# An antibody Fv against Caspase-1-A, mutation by mutation

A helical methionine, flanked by hydrophobic and acidic side chains, marked the site that this antibody Fv addressed on Caspase-1-A from Percomorphaceae (possibly a single domain of the protein). All structures and effects on binding were computed from predicted complexes, not measured.

Target: MAATLMENRTRFVDRCSKEVINQLLDDLLLDGIINDGEKESILEENNSRADKARNLIDVVRMKGDVPSMALINHLQQRDPMLHALLLGL

Starting Fv: VH: EVQLQQSGAELVRAGSSVKMSCKASGYTTTRYYFNWVKQRPGQGLEWIGYIQPANGETKYNEKFKGKTTLTVDKSSSTAYMQLRSLTSEDSAVYFCARNLLSIFAFGAGYWGQGTTLTVSS VL: DIQMTQTTSSLSASLGDRVTISCRASQDIFNMLNWYQQKPDGTVSLLIYYTSSLASGVPSRFSGSGSGTDYSLTISNLEQEDIATYFCQQFVWLPTTFGGGTKLEIK

The two are predicted to dock like this:
Amino acid sequence: MAATLMENRTRFVDRCSKEVINQLLDDLLLDGIINDGEKESILEENNSRADKARNLIDVVRMKGDVPSMALINHLQQRDPMLHALLLGL
Amino acid sequence: EVQLQQSGAELVRAGSSVKMSCKASGYTTTRYYFNWVKQRPGQGLEWIGYIQPANGETKYNEKFKGKTTLTVDKSSSTAYMQLRSLTSEDSAVYFCARNLLSIFAFGAGYWGQGTTLTVSS
Amino acid sequence: DIQMTQTTSSLSASLGDRVTISCRASQDIFNMLNWYQQKPDGTVSLLIYYTSSLASGVPSRFSGSGSGTDYSLTISNLEQEDIATYFCQQFVWLPTTFGGGTKLEIK
Repeated sequence: MAATLMENRTRFVDRCSKEVINQLLDDLLLDGIINDGEKESILEENNSRADKARNLIDVVRMKGDVPSMALINHLQQRDPMLHALLLGL
Repeated sequence: EVQLQQSGAELVRAGSSVKMSCKASGYTTTRYYFNWVKQRPGQGLEWIGYIQPANGETKYNEKFKGKTTLTVDKSSSTAYMQLRSLTSEDSAVYFCARNLLSIFAFGAGYWGQGTTLTVSS
Repeated sequence: DIQMTQTTSSLSASLGDRVTISCRASQDIFNMLNWYQQKPDGTVSLLIYYTSSLASGVPSRFSGSGSGTDYSLTISNLEQEDIATYFCQQFVWLPTTFGGGTKLEIK
């Protein structure tokens, strides 16, 4: 799943809305996949929506396949259209 | 060890409602999801939905959206499922299940013993 | 919804046998597939997650494989305690869906 996120990184960055980014960060924090420091870093060290999206997907995919699977499942709930796009539909 | 204890068997009349419970013990976090699964006699498993105890957020299988209401009492670590407008098609065993880790997509690692619901005419 | 098909609904085998249970998805599920065991008393437990990863405490005689739409569960050296019904589940598409189950009996 991490490789799938890497292959579709540009699509995620181009399409993921500010609202969905915030929802995904809260989901991943609740999961324990990211901690408060990582969430804060993504939000504070990146001023643009696109940069926040890049940092989010990179932090998750670099943590491995299980965290990447969790992002994909949360995305199904938060933005079903983007979920389908990332899975090559 | 995580344990999920479900409420006892129910025998109810068609047209009524029922509320069953699932009490979790042996853990220290609210990061998990309570999933509910239906199994009719001699049939497979059908996902109903989940509830996240930390924020009360729910997701329903569309087939159960008007039939089912999921709630949680965080103070007692107890999830509830209410089924309304009961028919004979609602007669089944209902499981609650918790994901193995806080990640809801990781599969349901812990299962309750099931609650048998029988709906009589 | 994604249909999960287990074409073999019932299977008989002898102790010590190697048994393979198949599961097919109606479209690609990207290895996001779990296997569950339901004992005759109704108890359900997770065996395998993400196609091939064993859940904690599951004996190594259980293994999973597959990709795309075709997946399988293999039990090597079948034991009496393996009498159960086995379900696959995809969890990439909501609603998450299960196969119809394969009931395993010992001859």

Numbering is sequential along each chain. Antibody residues are marked heavy or light, and all others are the target's. That methionine, Met69, lay against light Met32, Tyr50 and Phe91. Each variant was compared with the parent sequence, meaning the best design up to that point.

## 1. Light Phe91Lys

Predicted affinity fell sharply. In CDR-L3, light Phe91 had packed against Met69 and hydrogen-bonded to Asn73 through its backbone. The lysine variant could not be placed reliably, perhaps because a charge suited this nonpolar contact poorly.

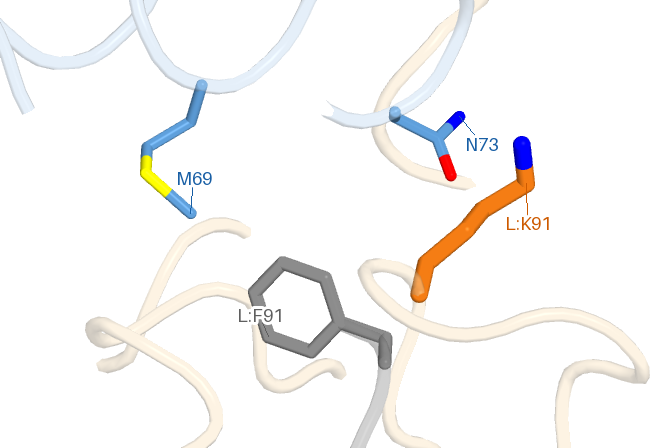
Light Phe91Lys beside Met69 and Asn73, with the old side chain gray, the new one orange and target residues blue. Throughout, dashed lines are the polar contacts of just the one model drawn; a bond that most other predictions lack is treated as absent in the text.

## 2. Heavy Gln52Arg

The modelled interaction got stronger, and this variant became the parent sequence. The CDR-H2 glutamine had only rested against Leu30. Arginine kept that contact, formed salt bridges with Asp27 and Asp31, and hydrogen-bonded to the Asp27 backbone. Pairing with the acids apparently outweighed the nearby positive charge of Arg78.

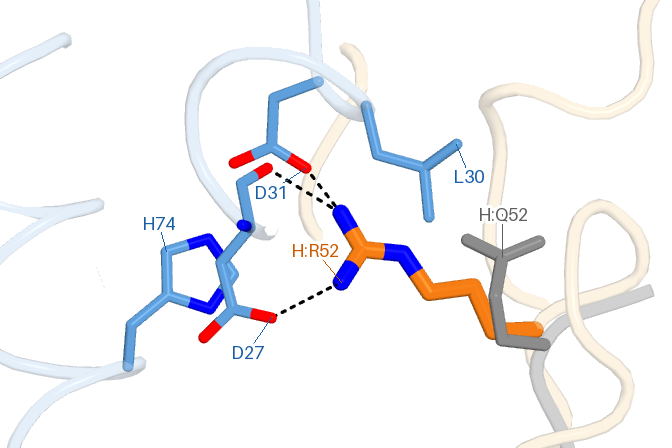
Heavy Gln52Arg with Asp27, Leu30, Asp31 and His74.

## 3. Light Val92Leu

This variant badly underperformed in silico. Leucine packed against His83 and Leu87, but the valine's backbone hydrogen bond to His83 disappeared, and neighboring light Trp93 lost Leu87. The longer side chain may have crowded CDR-L3.

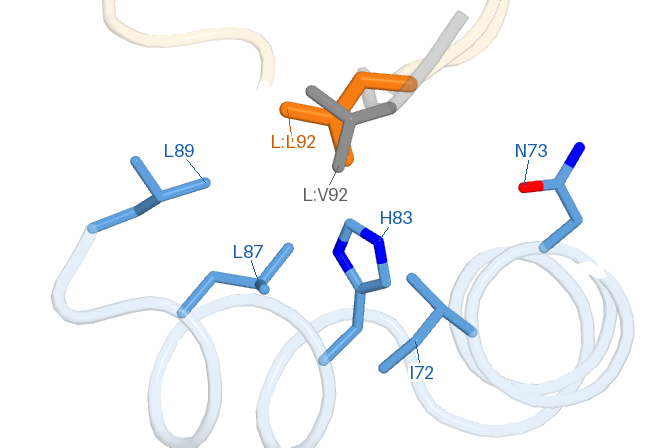
Light Val92Leu with Ile72, Asn73, His83, Leu87 and Leu89.

## 4. Heavy Arg52Trp + heavy Ala54Leu

A much weaker binder was expected, and no dependable pose emerged. Tryptophan could not reproduce the arginine's salt bridges, while leucine added bulk where alanine had just grazed Leu30. Either CDR-H2 mutation could have been responsible.

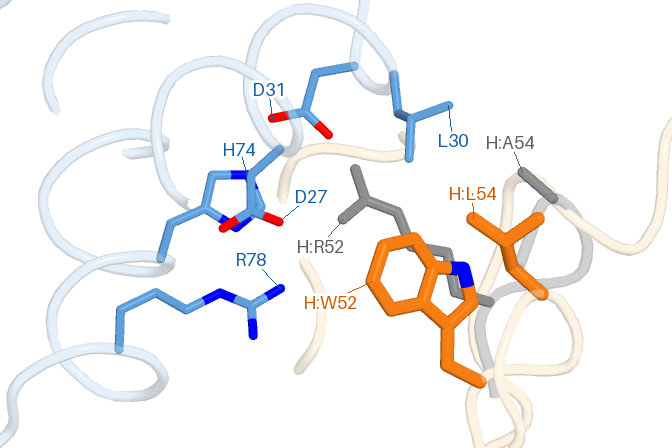
Heavy Arg52Trp + heavy Ala54Leu near Asp27, Leu30, Asp31 and Arg78.

## 5. Heavy Ala105Asp + light Leu94Met

The modelled interaction weakened greatly. Light Met94 kept the leucine's packing and backbone hydrogen bond with Gln76. In CDR-H3, heavy Ala105 had brushed Asn73, whereas aspartate found no lasting partner. An unpaired charge was a plausible cost, though it was not tested alone.

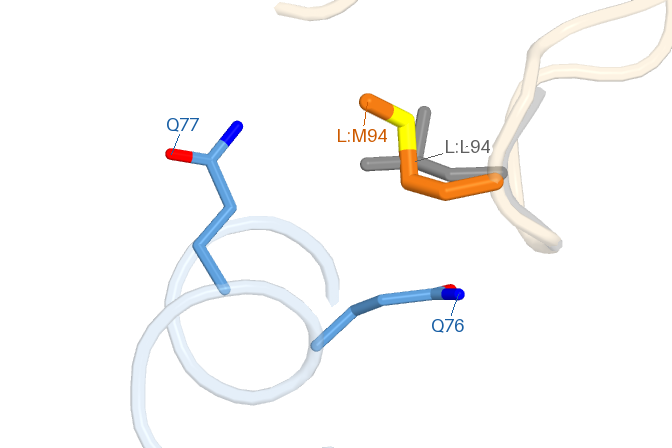
Light Leu94Met with Gln76 and Gln77.

## 6. Light Trp93Phe

Predicted affinity rose, and the mutation was carried forward. Phenylalanine gave up Ala84 but retained His83, Leu87 and Leu89. Light Phe30 now reached Leu89 and light Val92 reached Leu87, suggesting that the smaller ring let its neighbors settle onto this hydrophobic patch.

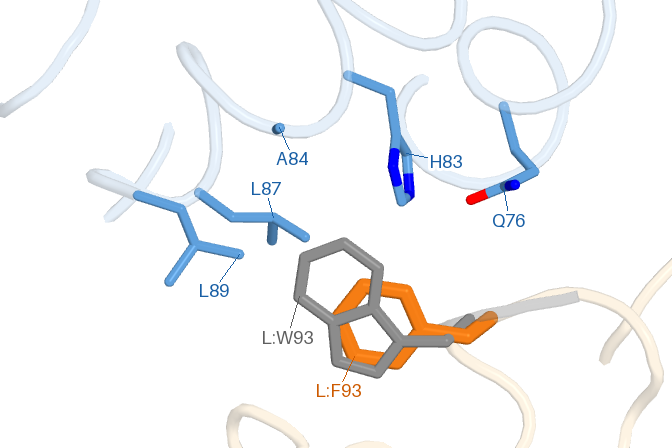
Light Trp93Phe with His83, Ala84, Leu87 and Leu89.

## 7. Heavy Ser102Met

Predicted affinity was essentially unchanged, so the parent sequence stayed. The CDR-H3 serine had skimmed Asn73, and methionine merely skimmed Val66 instead, finding little to pack against.

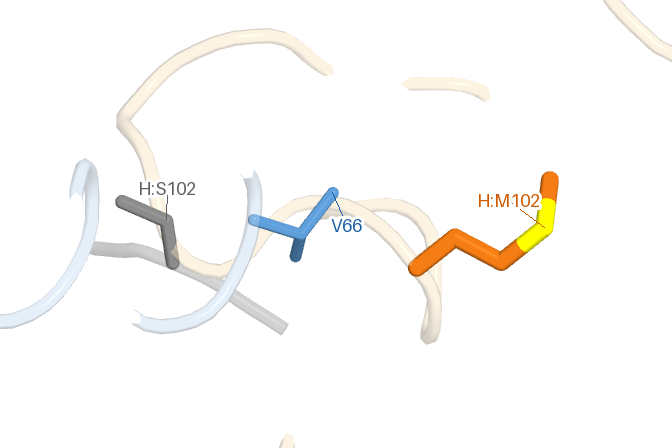
Heavy Ser102Met near Val66, with the old binder overlaid on the new pose.

## 8. Light Phe30Val + light Tyr50Asn

The pair fell far short of the parent sequence in silico. In CDR-L1, valine held Leu87 but lost Leu89. In CDR-L2, asparagine retained Met69 but lacked the tyrosine's Asp65 packing and hydrogen bond to the Met1 backbone. Shrinking both aromatics probably left the surface poorly covered.

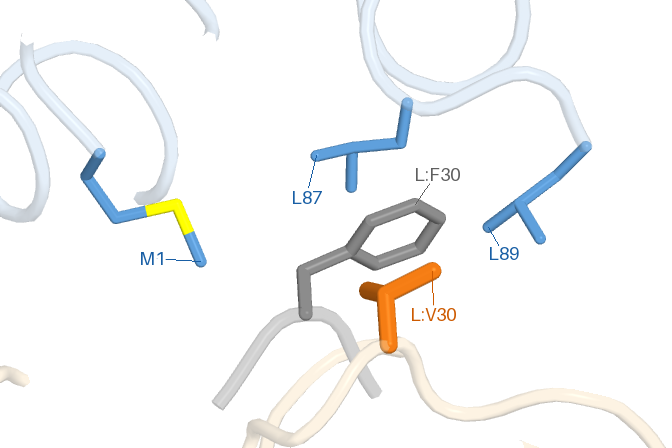
Light Phe30Val with Met1, Leu87 and Leu89.

## 9. Heavy Ala54Val + light Ala55His + light Phe91Tyr

This variant was expected to bind more weakly. Heavy Val54 packed against Leu30, but heavy Arg52 lost its Asp27 salt bridge. Light Tyr91 stayed on Met69 without the backbone hydrogen bond to Asn73, and light position 55 had no stable target contact before or after. The cost could not be assigned to one mutation.

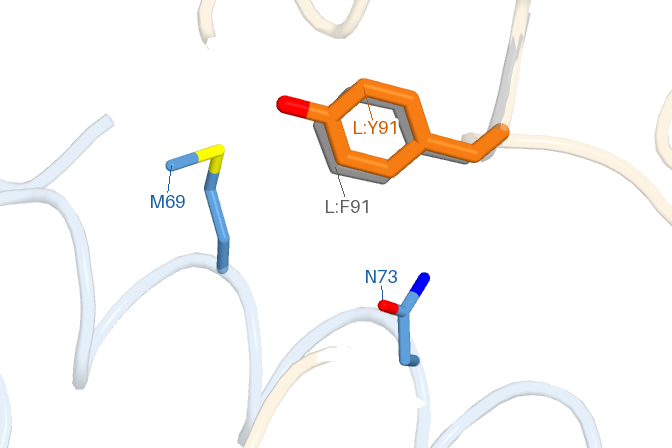
Light Phe91Tyr with Met69 and Asn73.

## 10. Light Phe30Val + light Met32Tyr + light Phe93Thr

Predicted affinity dropped steeply. Light Val30 kept both target leucines this time. However, light Tyr32 traded the methionine's Met69 and Ile72 contacts for Leu87, and light Thr93 left His83, Leu87 and Leu89, only brushing Gln76. Light Phe91 also lost Met69, so disrupted hydrophobic packing was the likely cause.

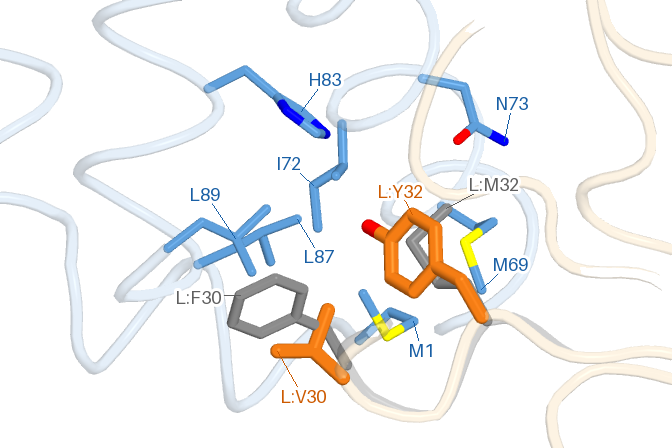
Light Met32Tyr + light Phe30Val near Met1, Met69, Ile72 and Leu87, with the old binder overlaid on the new pose.

## 11. Heavy Gly107Val + light Ile29Val

The modelled interaction became much weaker. Neither position, in CDR-H3 and CDR-L1 respectively, held a steady target contact before or after, so direct contacts did not explain it. Altered loop shape was possible, since light Tyr50 lost its hydrogen bond to Met1.

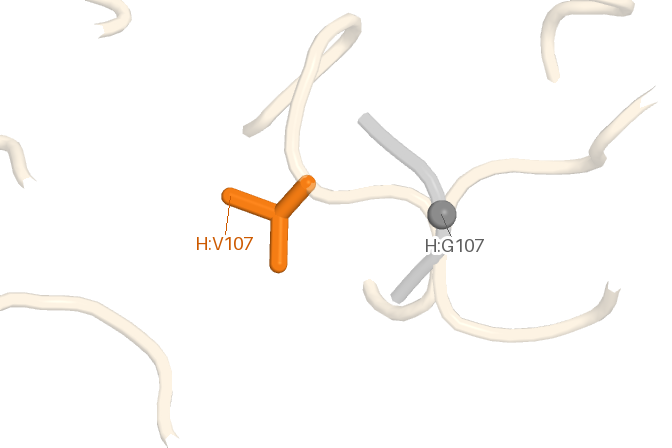
Heavy Gly107Val, with the old binder overlaid on the new pose and no target residue close enough to draw.

## 12. Heavy Glu57Pro + heavy Ser102Tyr

The combination underperformed in silico. Heavy Tyr102 gained packing against Asp31 and Ile33. In CDR-H2, proline still touched Gln77 but gave up the glutamate's hydrogen bond to it and salt bridge with Arg78. Those losses may have outweighed both the new packing and the removal of a negative charge near Asp27.

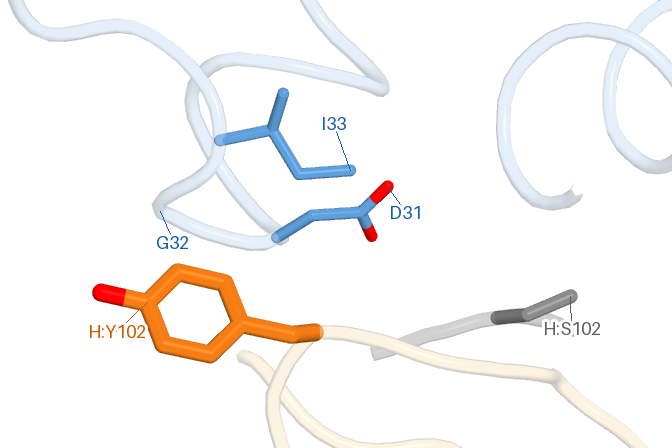
Heavy Ser102Tyr with Asp31, Gly32 and Ile33, with the old binder overlaid on the new pose.

## 13. Heavy Ser102Pro + heavy Ala105Met

A stronger binder was expected, and both mutations entered the parent sequence. The old residues had only grazed Asn73. Proline now packed against Asp31, and methionine against Asn73 and His74, while heavy Phe104 gained Val66. Broader CDR-H3 packing plausibly compensated for heavy Arg52 losing its bonds to Asp27, though neither mutation was isolated.

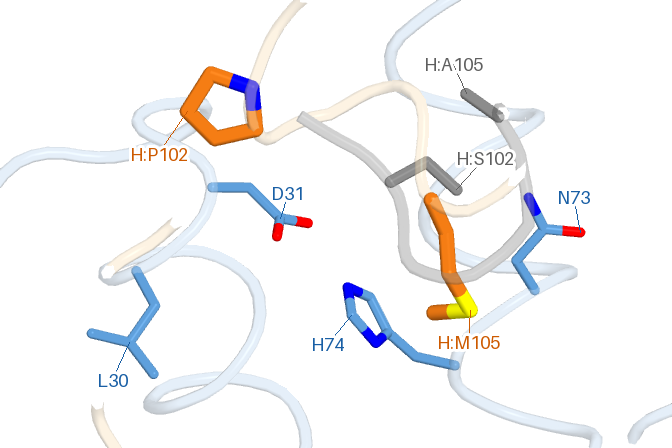
Heavy Ser102Pro + heavy Ala105Met with Leu30, Asp31, Asn73 and His74, with the old binder overlaid on the new pose.

## 14. Light Val92Leu

On this newer parent sequence, predicted affinity fell again, though less severely. Leucine preserved both the backbone hydrogen bond to His83 and the Leu87 packing. The contacts therefore left the decline unexplained, and losing that bond could not be the general reason for leucine's cost.

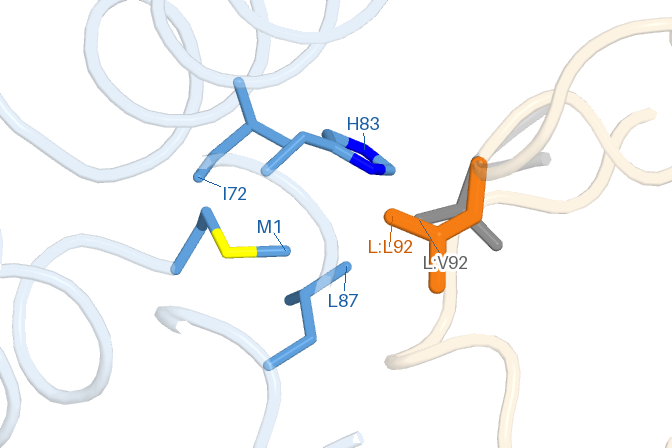
Light Val92Leu with Met1, Ile72, His83 and Leu87.

## 15. Heavy Thr29Phe + heavy Ile103Pro + heavy Phe104Leu

This variant outperformed the parent sequence in silico and replaced it. Heavy position 29, in CDR-H1, remained without steady target contact. Heavy Pro103 kept Ile33 and Val66 but released Asp31, which gained a hydrogen bond from heavy Tyr33. Heavy Leu104 only skimmed Met69, where phenylalanine had packed against it and Val66. Reduced packing did not explain a gain, but the new bond or a stiffer CDR-H3 might have.

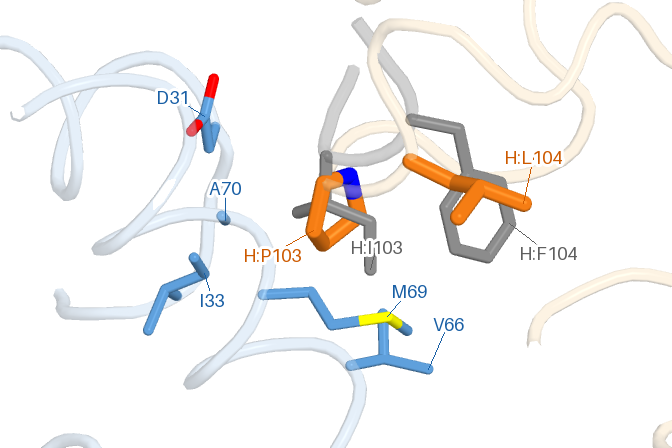
Heavy Ile103Pro + heavy Phe104Leu with Asp31, Ile33, Val66 and Met69.

## 16. Heavy Pro102Lys + heavy Pro103His + light Tyr50His

The modelled interaction weakened markedly. Heavy Lys102, like the proline, only brushed Asp31 and formed no salt bridge. Heavy His103 kept Ile33 and Val66, adding Gly32 and a hydrogen bond to the Asp31 backbone. Light His50 retained Asp65 and Met69 but lost Met1 entirely. That loss, or a looser CDR-H3 without its prolines, may have dominated.

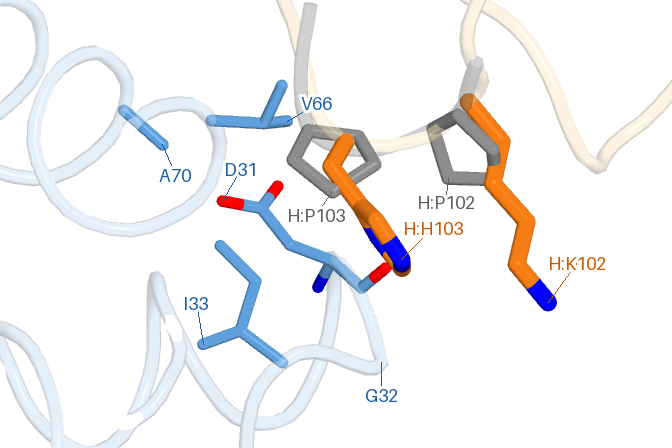
Heavy Pro103His + heavy Pro102Lys with Asp31, Gly32, Ile33 and Val66.

## 17. Heavy Arg52Val + heavy Met105Asn

The result was expected to be a far weaker binder. Valine lost the Asp31 salt bridge and hardly reached Leu30, while asparagine lost His74 and only grazed Asn73. Both shorter side chains apparently fell short of their partners, though their separate costs remained unknown.

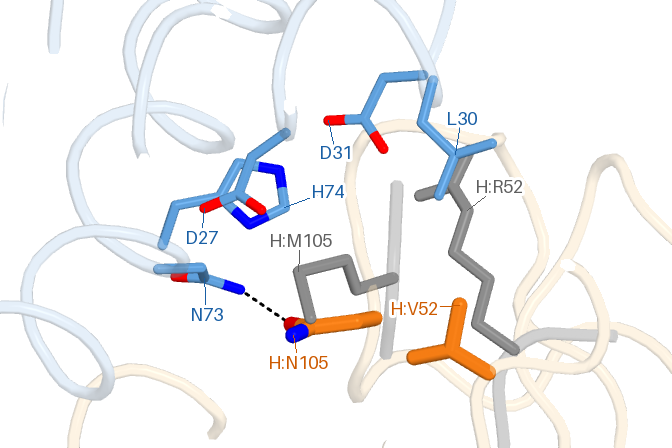
Heavy Arg52Val + heavy Met105Asn with Leu30, Asp31, Asn73 and His74.

## The resulting design and the target's preferences

Variant 15 was the best overall, with a confidently modelled interface and a predicted affinity far above the start. It carried heavy Thr29Phe + Gln52Arg + Ser102Pro + Ile103Pro + Phe104Leu + Ala105Met and light Trp93Phe.

Final Fv: VH: EVQLQQSGAELVRAGSSVKMSCKASGYTFTRYYFNWVKQRPGQGLEWIGYIRPANGETKYNEKFKGKTTLTVDKSSSTAYMQLRSLTSEDSAVYFCARNLLPPLMFGAGYWGQGTTLTVSS VL: DIQMTQTTSSLSASLGDRVTISCRASQDIFNMLNWYQQKPDGTVSLLIYYTSSLASGVPSRFSGSGSGTDYSLTISNLEQEDIATYFCQQFVFLPTTFGGGTKLEIK

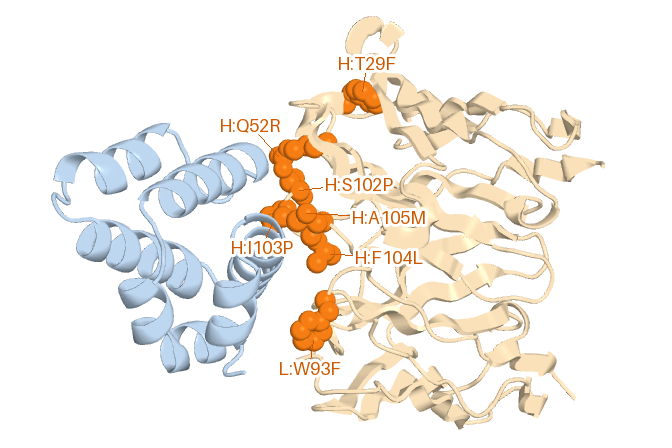
The final complex, with the target pale blue, the binder pale orange and side chains that differ from the start as orange spheres.

On the heavy chain, the predictions favored charges matched to the target: heavy Arg52 lying on Leu30 and pairing with Asp31, and probably heavy Glu57 facing Gln77 and Arg78. The Asp27 salt bridge appeared dispensable. In CDR-H3 they favored prolines at heavy 102 and 103, the latter on Ile33 and Val66, and methionine at heavy 105 across Asn73 and His74, although these gains came only in combinations.

On the light chain, the predictions favored closely fitted hydrophobic side chains: light Phe91 and Met32 on Met69, and light Phe93, Phe30 and Val92 around Leu87. Light Tyr50 appeared worth keeping for its hydrogen bond to the Met1 backbone.

The clearest mutations to avoid, each tested alone, were lysine at light 91 and leucine at light 92. Combined variants also argued against polar residues at heavy 105, replacing heavy Arg52 or light Tyr50, and assuming that loop positions without target contacts were free to change.